Fitting a nanobody to the strand and helices of a plasmid stabilization protein

This site on a plasmid stabilization protein from Bacteroidota poses a mixed chemical problem. An exposed strand offers backbone hydrogen bonds, which depend on precise alignment. Beside it, helices present greasy side chains among acidic and basic ones, so a binder has to cover nonpolar surface without stranding a charge away from water.

The target sequence: MVNNHFKVIWARKATEQLKQAYLYIRKDSFQNAEKVRKEILEATEKLAVNPELNPPDKYKINNDNSFRAFELFRYRVSYKITNAEVIIVRIRHTSMSPKNY

The starting binder, a nanobody of 125 residues: DVQLVESGGGLVQPGGSLRLSCAASGFTLSTKATGWFRQAPGKEREFIGAIGGGGITIYYAISERGRFTISRDNSKNTLYLQMNSLRPEDTAVYYCAAANRALGIYFLDEDYSYWGQGTLVTVSS

Every structure here is computed, and every verdict on binding is a prediction from the modeled interface, with nothing measured. Residues are numbered sequentially along each chain, without an antibody numbering scheme.

In the starting model, the nanobody's CDR2 loop and the adjoining framework run alongside the target strand, with binder I56, I58 and Y60 pairing backbone to backbone with target V8 and W10. CDR3 lies against the helices, where binder F107 rests on target K19, Y22 and R37. Each step tests a variant against the current lead, which at first is this starting design.

Step 1. After T57K in CDR2, the binder is predicted to bind far more loosely. The original threonine sits against target V8 and E45 and hydrogen bonds to the glutamate. Lysine might seem a natural partner for that acid, but the variant cannot be placed on the target reliably, so there are no new contacts to explain the loss. T57 stays.

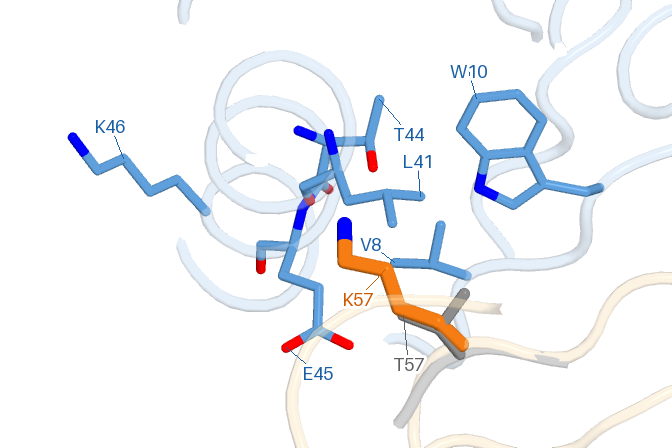
T57K laid onto the earlier design's pose near target V8, W10, L41 and E45, with the old side chain gray, the new one orange and target residues blue. Throughout, dashed lines are the polar contacts of just the one model drawn; the discussion ignores those that don't recur across predictions.

Step 2. The predicted outcome of I56D, also in CDR2, is a loss in binding. Isoleucine holds target V8 through both backbone hydrogen bonding and packing. Aspartate does neither and only grazes target H5, while binder T57 stops packing against target E45. A charged group is probably a poor substitute for hydrocarbon beside a valine, and the current lead stands.

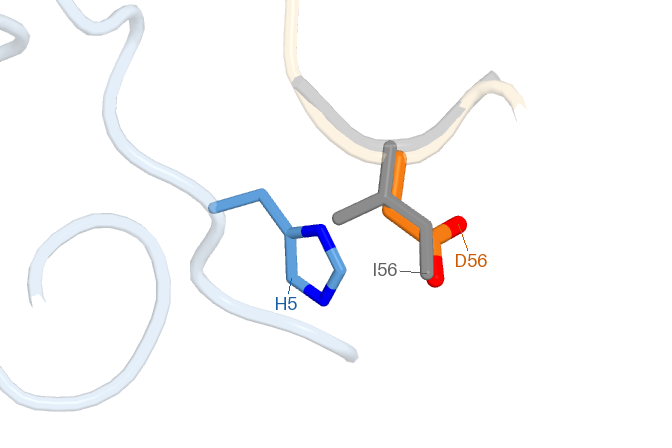
I56D near target H5, with the old binder laid onto the new pose.

Step 3. I56G appears, in the model, to impair binding. Glycine keeps no lasting contact with the target, and the nanobody shifts. Binder Y59 and I62 find new interactions, but the hydrogen bonds from binder G55 to target K7 and from binder T57 to target E45 disappear. Isoleucine, which is retained, may help hold this stretch in the extended shape that strand pairing needs.

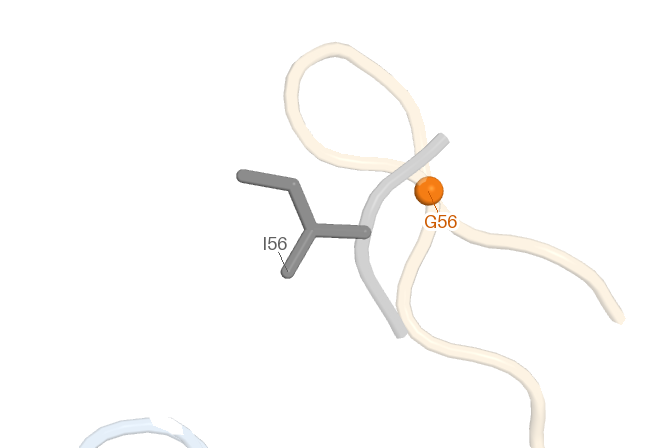
I56G with the old binder laid onto the new pose and no target residue near enough to draw.

Step 4. If I had to sum up the prediction for T57Q in a word, it would be neutral. Glutamine still touches target V8 and trades the contacts with E45 for hydrogen bonds to target W10, T44 and the backbone of L41. Meanwhile, binder Y59 loses its packing on that leucine. The gains and losses seem to cancel, and the current lead keeps threonine.

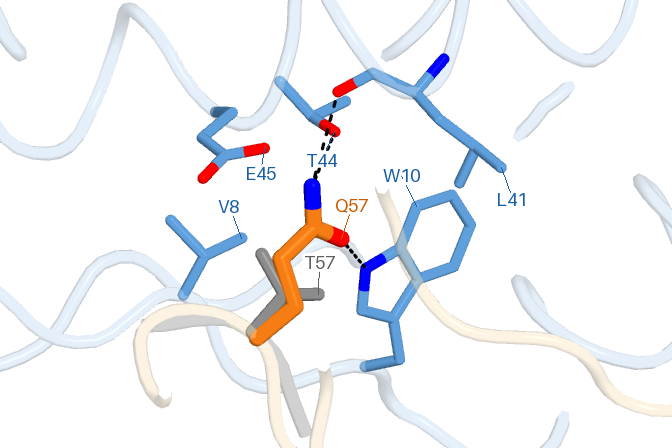
T57Q among target V8, W10, L41, T44 and E45.

Step 5. The computed effect of I58V on binding is negative. This CDR2 isoleucine lies against target I9 while its backbone pairs with V8 and W10. Valine is just one carbon smaller, yet it loses those interactions and merely brushes V8. The side chain's fit against I9 plausibly supports the backbone pairing, and I58 remains.

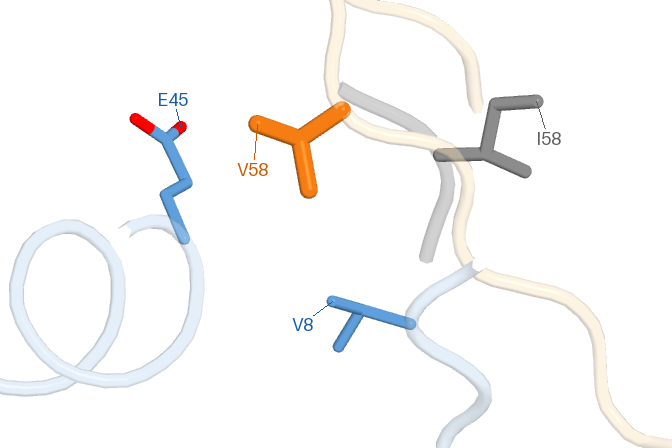
I58V near target V8 and E45, with the old binder laid onto the new pose.

Step 6. After G54N+S113A, the binder is expected to bind more tightly. In CDR2, asparagine hydrogen bonds to target E45, where glycine had no stable contact. Position 113 in CDR3 has no steady contact before or after. Elsewhere, binder T57 moves its packing from target V8 to L41, and binder I105 gains target W10. The new hydrogen bond is a tempting explanation, but neither change is tested alone. Both carry forward into the current lead.

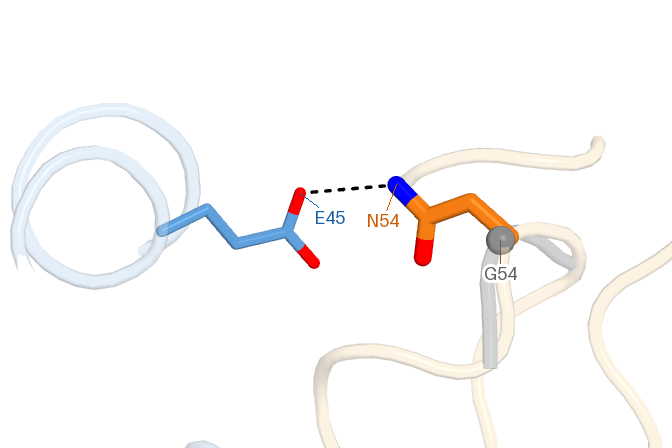
G54N beside target E45.

Step 7. The modeled outcome of N54R for engagement of the target is a loss. Arginine turns the hydrogen bond with target E45 into a salt bridge, which sounds favorable. However, binder T57 stops packing against target L41 and E45, and binder I105 loses target L18. Accommodating the long side chain may cost more than the charge pair returns, and N54 stays.

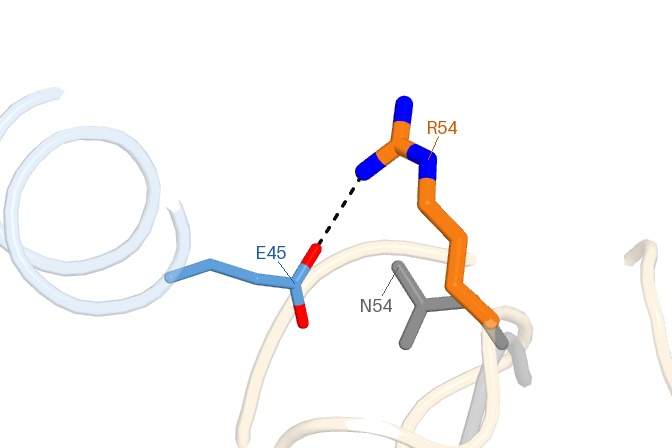
N54R beside target E45.

Step 8. L108V+E110R, both in CDR3, appears to impair predicted binding severely. In the current lead, L108 only skims the helix around target Y22, while E110 forms a salt bridge with target R26. The variant has no dependable bound arrangement. Placing one arginine opposite another is a likely problem, though the valine's share cannot be separated out. Neither change is kept.

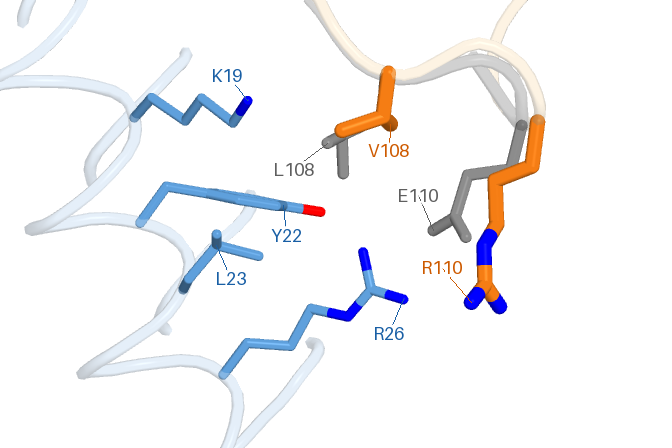
L108V+E110R laid onto the earlier design's pose, with target K19, Y22, L23 and R26.

Step 9. Summed up briefly, the prediction for I56F is much worse. Phenylalanine preserves the backbone pairing with target V8, but packs against H5 where isoleucine packed against V8 and E45. Its neighbors suffer too, as binder G55 loses its hydrogen bond to target K7 and binder T57 loses packing on target L41 and E45. The ring seems to unsettle this version of the loop, and the change is dropped.

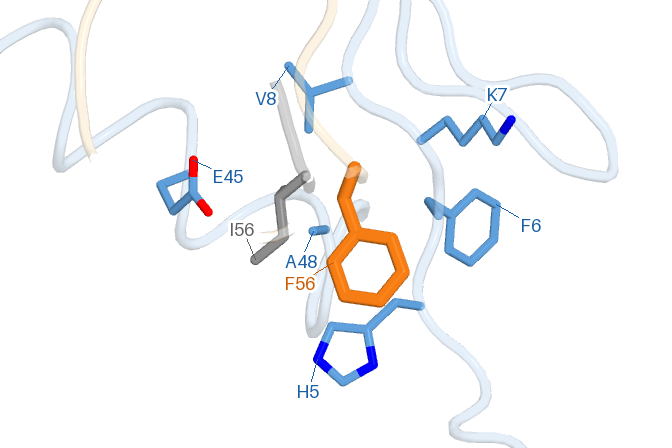
I56F among target H5, K7, V8, E45 and A48.

Step 10. The predicted effect of I58W+L108F on binding is strongly negative. Phenylalanine settles against target K19, which leucine only brushed, but tryptophan gives up the pairing with target V8 and W10 and the packing on I9. The nanobody shifts, and binder N54, G55 and I56 all lose hydrogen bonds. This suggests too much bulk at 58, although the paired changes leave the blame uncertain. The current lead is unchanged.

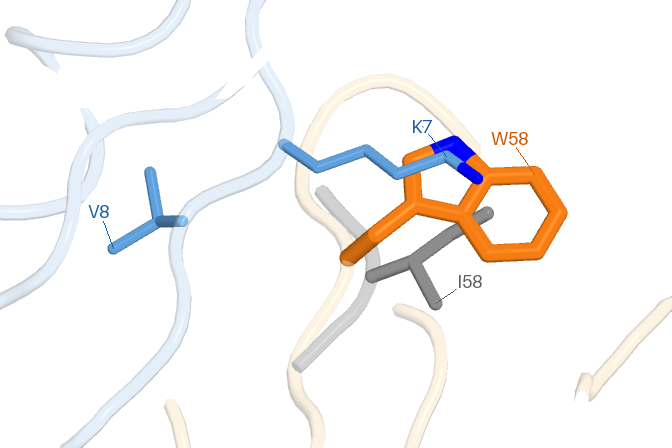
I58W near target K7 and V8, with the old binder laid onto the new pose.

Step 11. After T57L+R101N, the binder is expected to bind much more weakly. Leucine packs against target V8 and E45 but lacks the hydroxyl that bonded to the glutamate. In CDR3, asparagine loses the salt bridge that R101 made with target E34, and binder I105 comes away from target W10 and L18. Each change removes a polar interaction, so either or both could be responsible, and neither goes forward.

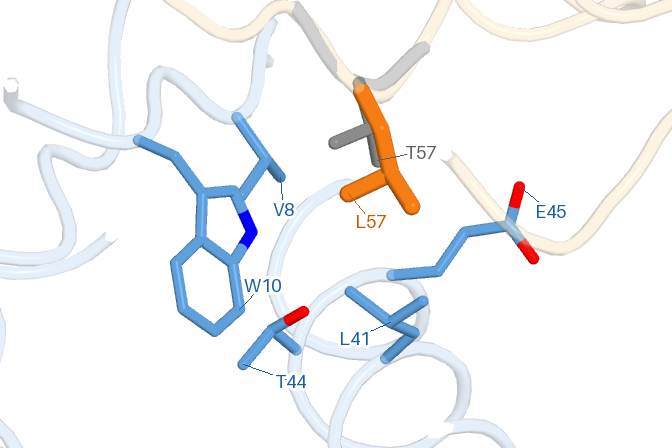
T57L among target V8, W10, L41, T44 and E45.

Step 12. The predicted outcome of I105L in CDR3 is an improvement in binding. Both isomers nestle against target W10, L18 and L41 and make a backbone hydrogen bond to R37. The only other difference is that binder F107 stops touching target R37, so the contacts do not explain the gain. Leucine branches farther from the backbone and may fit this nonpolar patch more comfortably. The variant becomes the current lead.

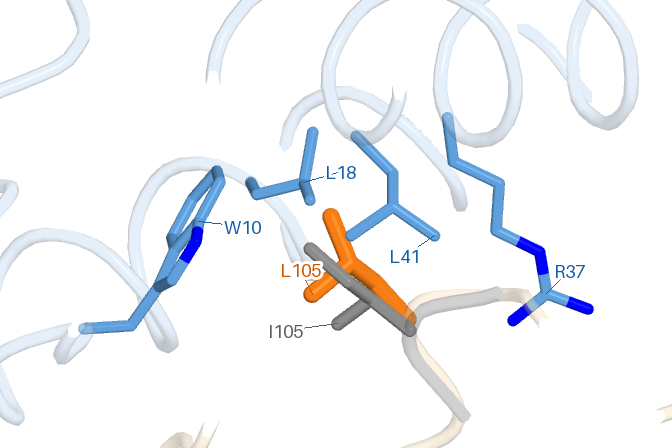
I105L among target W10, L18, R37 and L41.

Step 13. G52T in CDR2 appears to improve modeled binding. Glycine makes no lasting contact here, whereas threonine packs against target L41 and hydrogen bonds to E45. Binder T57 also regains target V8. With both a methyl and a hydroxyl, threonine seems well matched to a spot where a leucine and a glutamate sit one helical turn apart. The change joins the current lead.

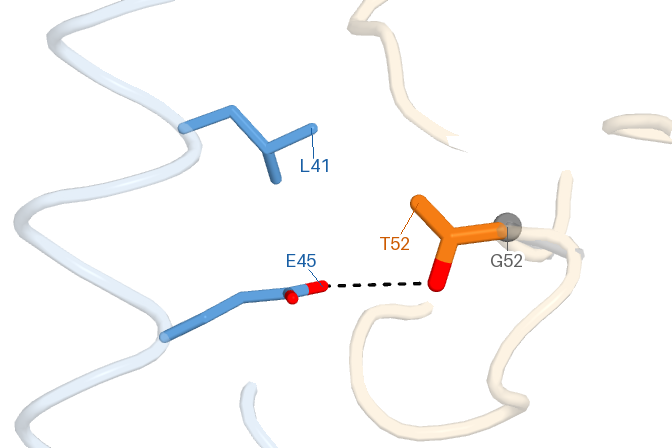
G52T beside target L41 and E45.

Step 14. In short, the prediction for F107N in CDR3 is far worse. The phenyl ring lies across target L18, K19 and Y22. Asparagine keeps K19 and gains packing on target T15 and a hydrogen bond to its backbone, but leaves L18 and Y22. Binder T52 and T57 also lose target L41, and binder L105 loses target W10. A small amide probably cannot replace the ring's broad nonpolar surface, and F107 stays.

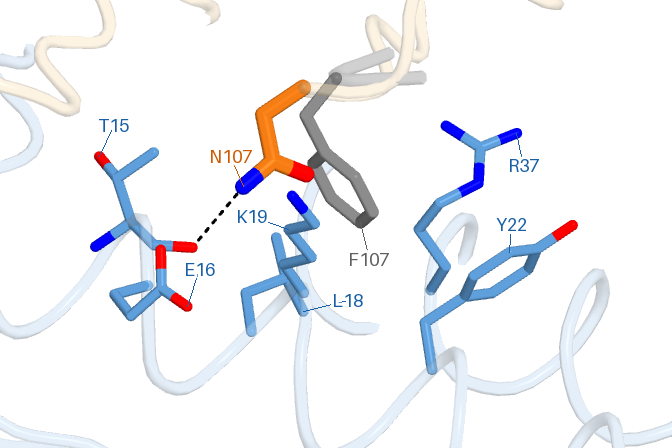
F107N among target T15, L18, K19 and Y22.

Step 15. The computed effect of I56W on binding is roughly neutral. Tryptophan maintains the backbone pairing with target V8 and, while no longer packing on that valine, spreads over target H5, E45, A48 and V49. Size alone therefore cannot explain the result with phenylalanine. The larger ring may compensate through its extra reach, but the binder has also acquired T52 and L105 since then. The current lead keeps isoleucine.

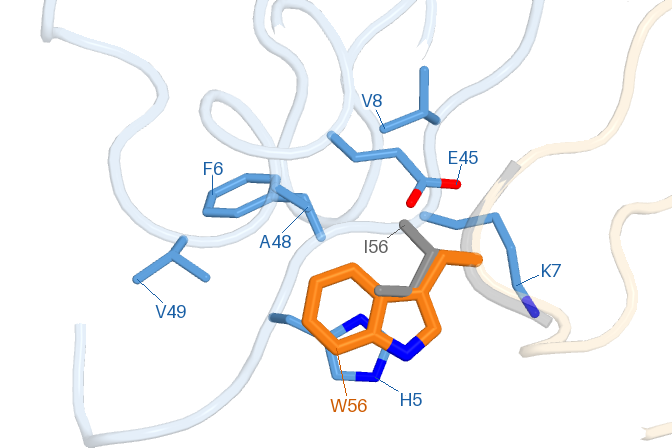
I56W among target H5, V8, E45, A48 and V49.

Step 16. After Y106L in CDR3, the binder is predicted to bind about as before. Tyrosine leans on target R37, which leucine hardly reaches. Binder R101 gains a salt bridge with target E34 but also approaches the like charge of R37. Either the tyrosine contributes little or the rearrangement offsets its loss. The change is not carried forward.

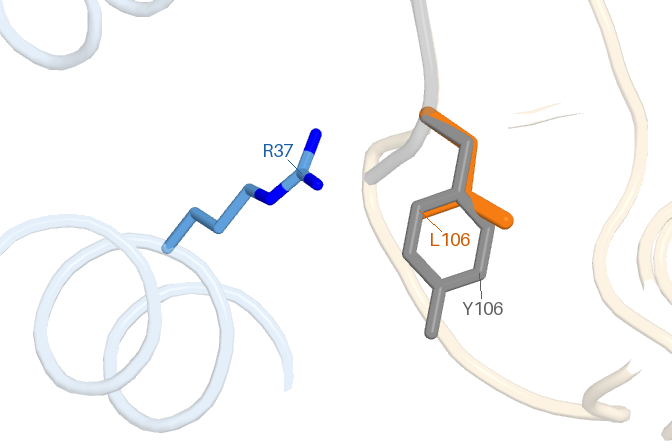
Y106L beside target R37.

Step 17. The expected outcome of I56G, now tried on the current lead, is a loss in binding. This time the backbone pairing with target V8 survives, and only the side chain's packing against V8 and E45 goes. That makes a cleaner comparison than step 3, and it suggests that the side chain matters in its own right, through packing or by restraining the backbone. I56 stays.

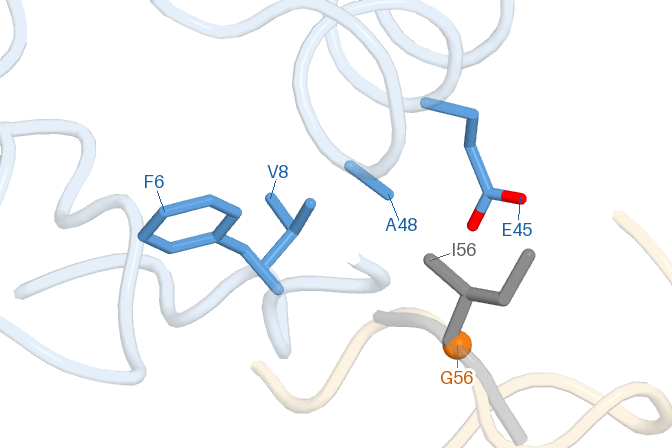
I56G among target F6, V8, E45 and A48.

Step 18. F107W appears to have little effect on predicted binding. Tryptophan covers target L18, K19 and Y22, as phenylalanine does, and extends to R37. In exchange, binder L105 loses target L18 and binder L108 loses target Y22. Either aromatic seems to suit this surface, with the larger perhaps taking space from its neighbors. The current lead keeps phenylalanine.

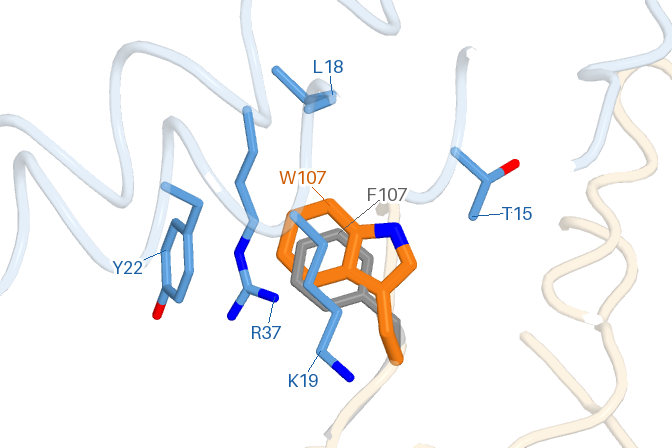
F107W among target T15, L18, K19, Y22 and R37.

The best design in the series carries G52T+G54N+I105L+S113A. It is predicted to bind far better than the start, and its interface is modeled with confidence.

Its sequence: DVQLVESGGGLVQPGGSLRLSCAASGFTLSTKATGWFRQAPGKEREFIGAITGNGITIYYAISERGRFTISRDNSKNTLYLQMNSLRPEDTAVYYCAAANRALGLYFLDEDYAYWGQGTLVTVSS

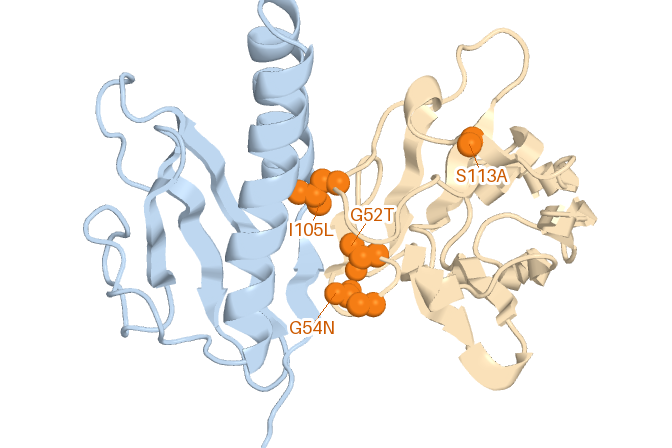
The whole final complex, with the target pale blue, the binder pale orange and the side chains that differ from the start as orange spheres.

Along the strand, the predictions favor a binder that keeps the backbone of positions 56, 58 and 60 paired with target V8 and W10. Isoleucine is preferred at 58, where even valine falls short. It also suits 56, where tryptophan is tolerated in the final design, while glycine, aspartate and phenylalanine fare worse in the backgrounds tested.

Around target L41 and E45, the models favor neutral hydrogen bond donors: threonine at binder 52, asparagine at 54 (whose gain is seen only together with S113A), and threonine at 57, where glutamine does about as well in the starting design. Long positive side chains at 54 or 57 are disfavored despite the nearby acid.

For CDR3, the predictions favor leucine at 105 against target W10, L18 and L41, and an aromatic ring at 107 across target L18, K19 and Y22, while 106 accepts tyrosine or leucine. Keeping binder E110 opposite target R26 looks prudent, though its reversal is tested only in a pair. Across the site, the models argue against adding a hydrogen bond or salt bridge at the expense of the nonpolar packing around it.